# A nanobody against a Sphingobium peptide chaperone

The target is an HPr-rel-A system PqqD family peptide chaperone from an unclassified Sphingobium, or possibly one domain of it. The site spans helices, strands and loops, mixing nonpolar and acidic side chains.

Target sequence: MTVPTRYRAAPATDLIVRALDDITLIYHRPSSQTHMVASPVPEILDALRTTPLTAPLPEREGPGVGSERSEPPAHATQTPAQILTTLSTHFDLGDPATARPVIAAHLEEMVALGLIHRA

Starting binder, a 122-residue nanobody: QVQLQESGGGLVQAGGSLRLSCAASGSTIWTFRMGWYRQAPGKEREFVATIAFLGRTKYADSVKGRFTISRDNAKNTVYLQMNSLKPEDTAVYYCAVFVIRLYGNFKLAEYWGQGTQVTVSS

Predicted starting complex, target first:
């Protein structure tokens, strides 16, 4: 009867991301902190940001009001199992039952850094 | 704190094979890269192969096609399958594990094994 934890990426405007060879630097604007991370952190963040929940709202407002637009809907929330499925389309992560707790541990560290949020 | 235990070295004839293993023990699973390096007498330690958490590999040009690196993330173990061994492969082989600290600094922590001798006779 346990409901799995769901996660959502921090808004893209909160983060400045620069990938270097084996590491990625992420500046988190709300905290003014820079984090040095490595796989699988950037890949998890990408999976959370690229999974469609809804289409972005078009910039379709009329000329007199036209620069104001609604915020896009929040990114889809995902469970560790769903994130693992997405990662496994591009990477060999081995047995899913063994890999899922490892991915879940990374997700909790990413929450601590402000890169993602629990939903 | 990570401790590394290598095994699998030894003496082998040219053209032969060996499989090295390195088990990492400790409380951390935050290991983004594991790999193998080697050092022949009188030479500096050189890169052999690495494997990232998600399985991406990189090899030195001198071993491509002959050596295969793999890892088991659940066991924190890295392997090096060495085929078609040549006398030039003779060296002490070191396991390395690279850990990244996330909290507000750019520190890498490196842990190295004691090394295992591989000797390839002609």
């Amino acid at each position: 009867m346990t409901v799995p934890t769901r996660y959502r990426a921090a808004p893209a405007t909160d983060l400045i991301v620069r990938a270097l060879d084996d590491i990625t630097l992420i500046y988190h604007r709300p905290s003014s902190q820079t984090h040095m991370v490595a796989s699988p952190v950037p890949e998890i963040l990408d999976a959370l940001r690229t999974t469609p929940l809804t289409a972005p709202l078009p910039e379709r407002e009329g000329p007199g009001v036209g620069s104001e637009r609604s915020e896009p809907p929040a990114h889809a929330t995902q469970t560790p199992a769903q994130i693992l499925t997405t990662l496994s389309t591009h990477f060999d992560l081995g047995d899913p039952a063994t890999a899922r707790p490892v991915i879940a541990a990374h997700l909790e560290e990413m929450v601590a850094l402000g890169l993602i949020h629990r939903a | 704190q990570v401790q590394l235990q290598e095994s699998g070295g030894g003496l082998v004839q040219a053209g032969g094979s060996l499989r090295l293993s390195c088990a990492a023990s400790g409380s951390t699973i935050w290991t983004f890269r594991m790999g193998w390096y080697r050092q022949a007498p009188g030479k500096e330690r050189e890169f052999v192969a690495t494997i990232a958490f998600l399985g991406r590999t990189k090899y030195a040009d001198s071993v491509k096609g002959r050596f295969t690196i793999s890892r088991d993330n659940a066991k924190n173990t890295v392997y090096l399958q060495m085929n078609s061994l040549k006398p030039e492969d003779t060296a002490v082989y070191y396991c390395a594990v690279f850990v990244i600290r996330l909290y507000g600094n750019f520190k890498l922590a490196e842990y190295w094994g004691q090394g295992t001798q591989v000797t390839v006779s002609s």

Numbering runs sequentially along each chain and follows no antibody scheme. All structures, and all judgments of whether binding rises, falls or holds, are computed rather than measured. Each mutant is built on and compared with the best design so far, called the template.

## CDR3 and the target strand

The binder's I100 rests against target M36 and V37. If the template acquires I100E, which way would predicted binding move?

Downward, most likely. The mutant has no reliable bound model, but a plausible explanation is that a carboxylate is costly to bury against nonpolar side chains.

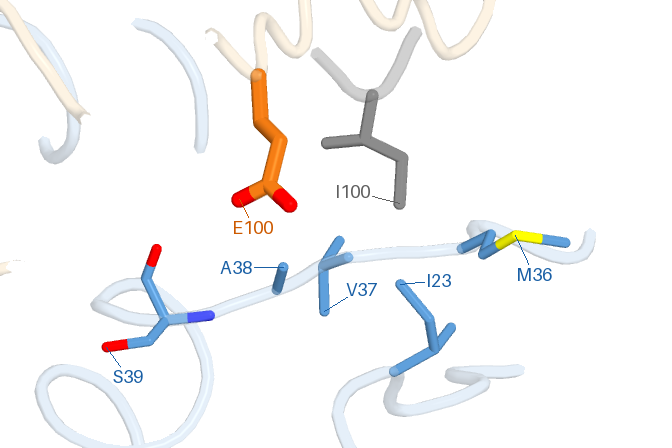
I100E near target I23, M36, V37, A38 and S39, with the old side chain gray, the new one orange and target residues blue. The close-ups each come from a single predicted structure, whose polar contacts are dashed; the text goes by what most predictions agree on, which may be fewer bonds.

I100K puts a positive charge in place of the same isoleucine. Is the binder expected to become less sticky?

Yes, less sticky, and again its placement is uncertain. Since both charges fail, this spot probably favors a hydrophobic residue. I100 stays.

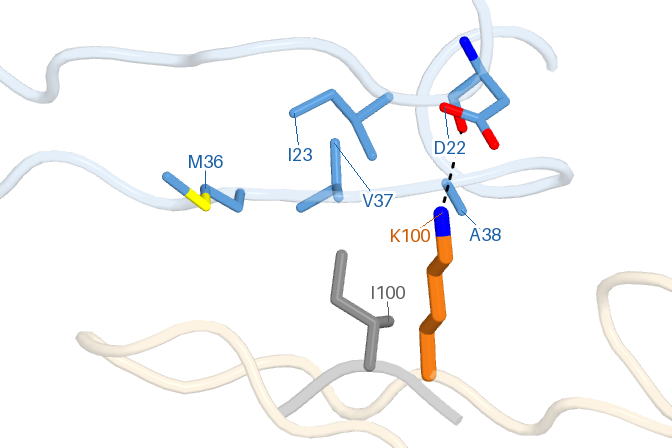
I100K near target D22, I23, M36, V37 and A38.

## The CDRs around target A38 to P40

F53Y+L102P changes the binder's F53, which touches target P40 and V102, and its L102, which touches target V37 and L113. Would this be a stronger or weaker candidate?

Stronger, by prediction, and it becomes the template. Y53 in CDR2 meets target P40 and L93, while P102 in CDR3 retains target V37. Binder I29, F32 and F106 gain contacts with target A105, D22 and H35, respectively. Tyrosine preserves an aromatic face and proline may stiffen its loop, but neither can be credited alone.

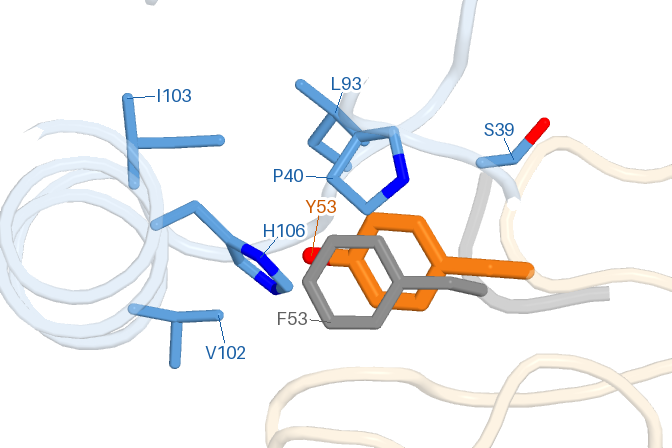
F53Y near target S39, P40, L93, V102, I103 and H106.

In CDR1, F32 now lies against target D22, I23 and A38. What is the expected outcome of F32R?

Probably greatly diminished binding, with no dependable bound arrangement. Although arginine could in principle pair with the aspartate, its charge likely suits the neighboring nonpolar residues poorly.

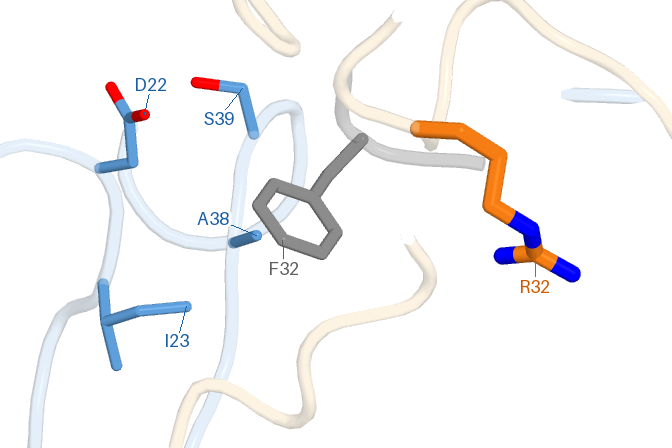
F32R laid onto the earlier design's pose, near target D22, I23, A38 and S39.

F32M offers the same patch a flexible, nonpolar chain in place of the ring. Is this mutant predicted to bind more strongly?

No, it appears to bind more weakly. M32 finds no lasting partner and the binder shifts. Its T31, N73 and R101 pick up target P40, D92 and E109, respectively, but its I29 loses target A105 and H106, and its I100 loses target M36. The ring may help seat the whole nanobody, and F32 stays.

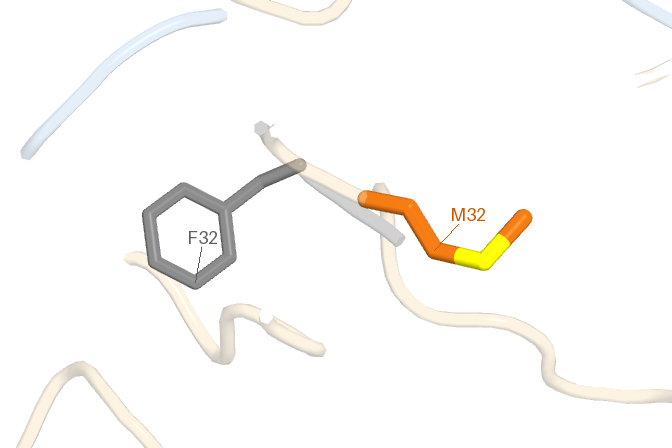
F32M with the old binder laid onto the new pose and no target residue close enough to draw.

Binder Y53 leans on target P40 and L93. Were the template to take Y53N, where would modelled binding go?

Most likely down, so tyrosine remains. No trustworthy complex emerges, but the short, polar asparagine presumably cannot cover the nonpolar surface that a ring does.

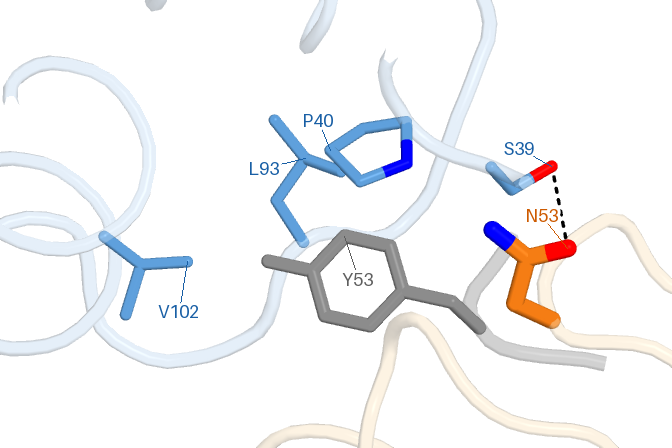
Y53N near target S39, P40, L93 and V102.

Next door, binder L54 sits among target S39, P40, E43, F91 and L93. Does L54I make the binder less sticky?

No, it is predicted to be stickier, and I54 joins the template. It keeps those neighbors except S39 and forms a backbone-to-backbone hydrogen bond with target D92. Binder W30 gains target A105 and binder I100 gains target V37, while the binder's I29 loses its hydrogen bond to target H106 and its F32 leaves target D22. Branching closer to the backbone may settle CDR2 into a better fit.

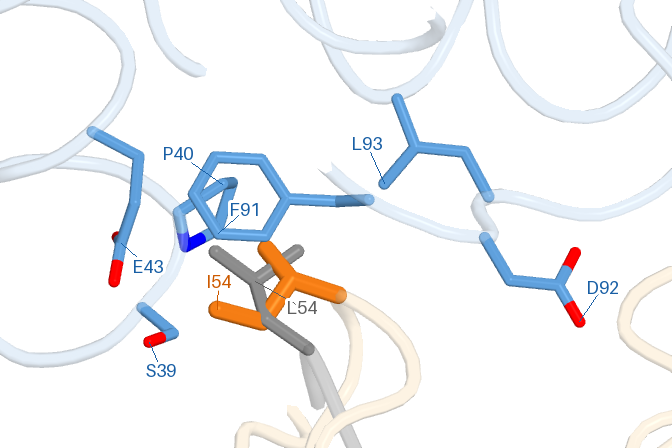
L54I near target S39, P40, E43, F91, D92 and L93.

## The target's acidic loops and helical face

R33 in CDR1 lies against target D22 and forms a salt bridge with it. Would R33K give a stronger or weaker candidate?

Stronger, the computation suggests, and K33 is carried forward. The salt bridge persists, and target S39 gains a contact with binder Y53 and a hydrogen bond with the backbone of binder I54. With charge unchanged, the benefit may come from shedding arginine's bulky tip.

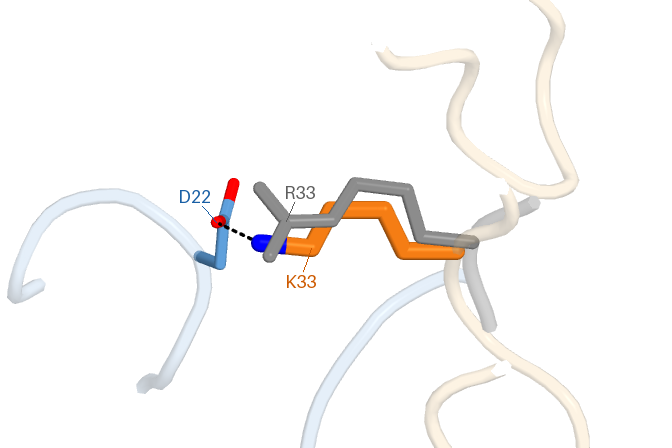
R33K beside target D22.

Binder G55 has no steady partner, while binder P102 now touches target E109 and L113. What outcome is expected of G55R+P102L?

Probably much poorer binding, so the template stands. R55 forms a salt bridge with target D92, and L102 reaches target V37 and L113. However, binder Y53 and I54 lose their links to target S39, and I54 also leaves target P40. Replacing glycine may distort CDR2, or removing proline may loosen CDR3; the pair cannot separate these effects.

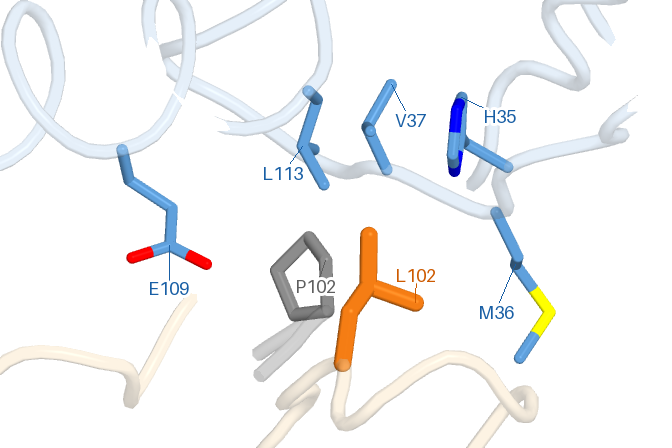
P102L near target H35, M36, V37, E109 and L113.

Binder Y53 now spans target S39, P40, L93 and V102. Is Y53I predicted to bind more strongly?

No, it appears to bind far more weakly and is dropped. I53 keeps only target S39, binder I54 loses its hydrogen bond there, and binder W30 parts from target A105 and H106. Taken with Y53N, this suggests that hydrophobicity is not enough without the reach of a broad ring.

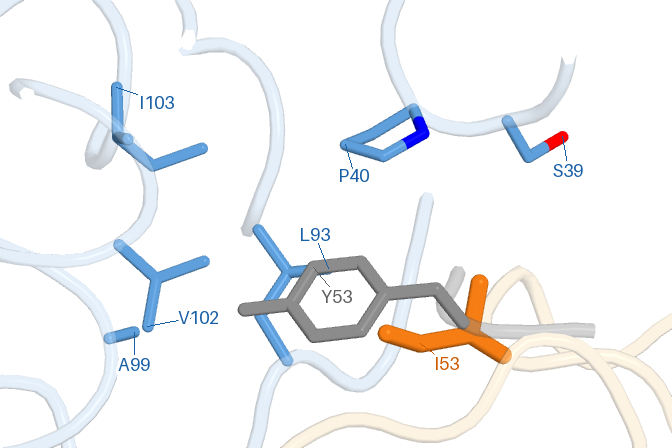
Y53I near target S39, P40, L93, A99, V102 and I103.

W30 in CDR1 covers A105, H106 and E109 on a target helix. Supposing the template acquires W30N, which way would predicted binding move?

Downward, in all likelihood, and W30 is retained. N30 only grazes target H106, while target E109 loses its salt bridge with binder R101 and its contact with binder Y103. The large indole probably covers a stretch of helix that asparagine cannot.

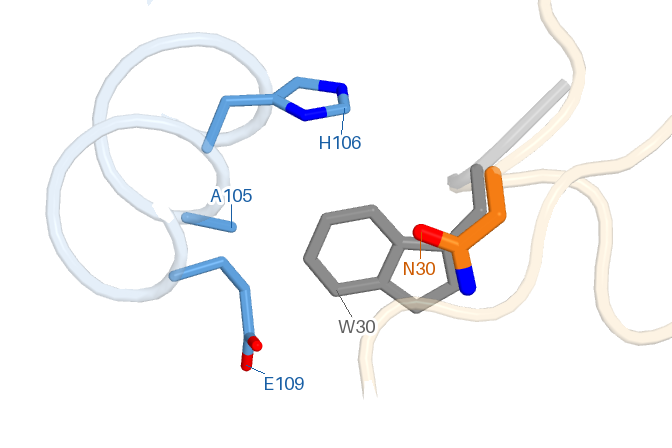
W30N near target A105, H106 and E109.

Binder F32 currently contacts target I23, A38 and S39. With F32L, does the binder become less sticky?

Yes, far less sticky by prediction, so phenylalanine stays. L32 touches target D22, I23 and A38, and binder I29 and I54 gain contacts with target H106 and S39, respectively. Yet binder W30 loses target A105 and H106, and binder Y53 loses target S39. As with methionine, a nonpolar chain without the ring seems to seat the surrounding residues differently.

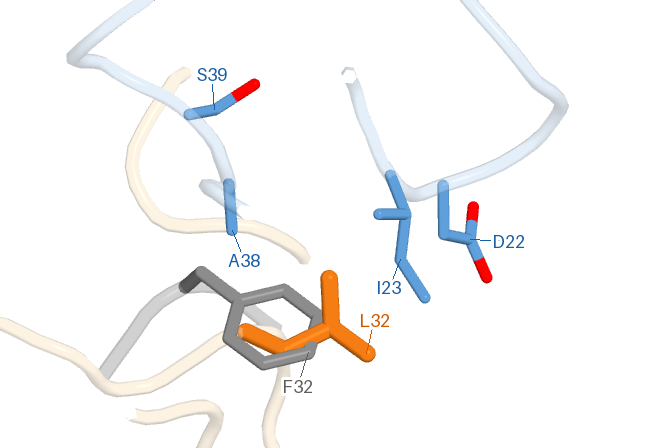
F32L near target D22, I23, A38 and S39.

K33Y+P102F replaces the binder lysine paired with target D22 and the proline against target E109 and L113. Is this a stronger or weaker candidate?

Much weaker, as modelled, and neither substitution is kept. Y33 touches target D22 and A38, trading the salt bridge for a hydrogen bond to the D22 backbone. F102 reaches target V37, V41, E109 and L113. Meanwhile binder F32 loses target I23, and the links from binder Y53 and I54 to target S39 vanish. Either new ring might crowd the interface.

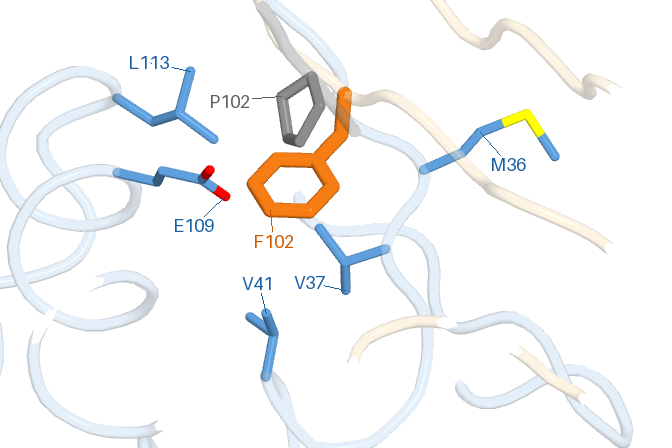
P102F near target M36, V37, V41, E109 and L113.

Y103 in CDR3 rests on target E109 and A112. What is the expected effect of Y103N?

Probably little change in binding, and the template keeps tyrosine. N103 merely brushes target E109, binder R101 loses its salt bridge to that residue, and binder P102 leaves target L113. These contacts apparently contribute little, which suggests that W30N suffers mainly from losing the indole's own contacts.

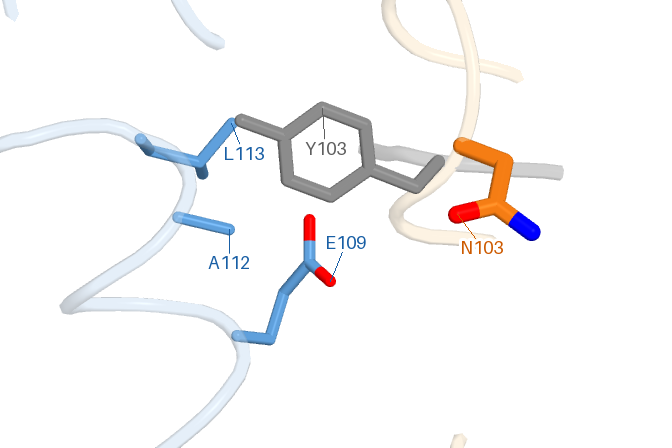
Y103N near target E109, A112 and L113.

K33L removes the binder charge that pairs with target D22. Is this mutant predicted to bind more strongly?

No, it appears comparable, and K33 stays. L33 still touches target D22 without a salt bridge, and framework R71 of the binder loses its hydrogen bond to the target D92 backbone. Side-chain size may therefore matter more than charge at position 33.

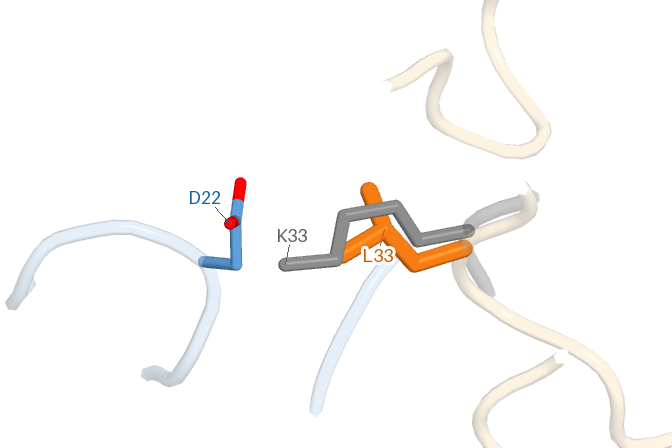
K33L beside target D22.

## The whole interface

The best design carries R33K+F53Y+L54I+L102P. It is predicted to bind far better than the starting nanobody, and its interface is modelled with confidence.

Final sequence: QVQLQESGGGLVQAGGSLRLSCAASGSTIWTFKMGWYRQAPGKEREFVATIAYIGRTKYADSVKGRFTISRDNAKNTVYLQMNSLKPEDTAVYYCAVFVIRPYGNFKLAEYWGQGTQVTVSS

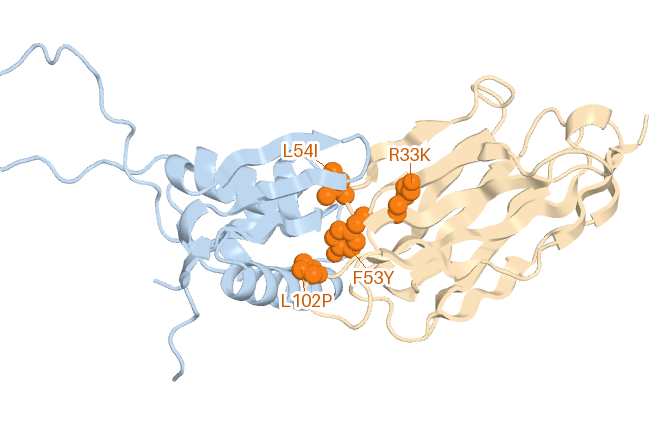
The final complex, with the target pale blue, the binder pale orange and side chains that differ from the start as orange spheres.

The predictions favor a binder built around aromatic side chains: W30 on the target helix at A105 to E109, F32 against target I23 and A38, and Y53 across target P40 and L93. They prefer isoleucine to leucine at binder position 54, beside target F91, and a nonpolar residue at position 100, against target M36 and V37.

Binder position 33 does about equally well with lysine or leucine, and position 103 tolerates asparagine. Proline at binder position 102 belongs to the favored combination, though it is never tested alone. The predictions argue against charge at binder positions 32 and 100, against giving up the rings at 30, 32 and 53, and against bulkier residues that gain local contacts while CDR2 loses its hold on target S39.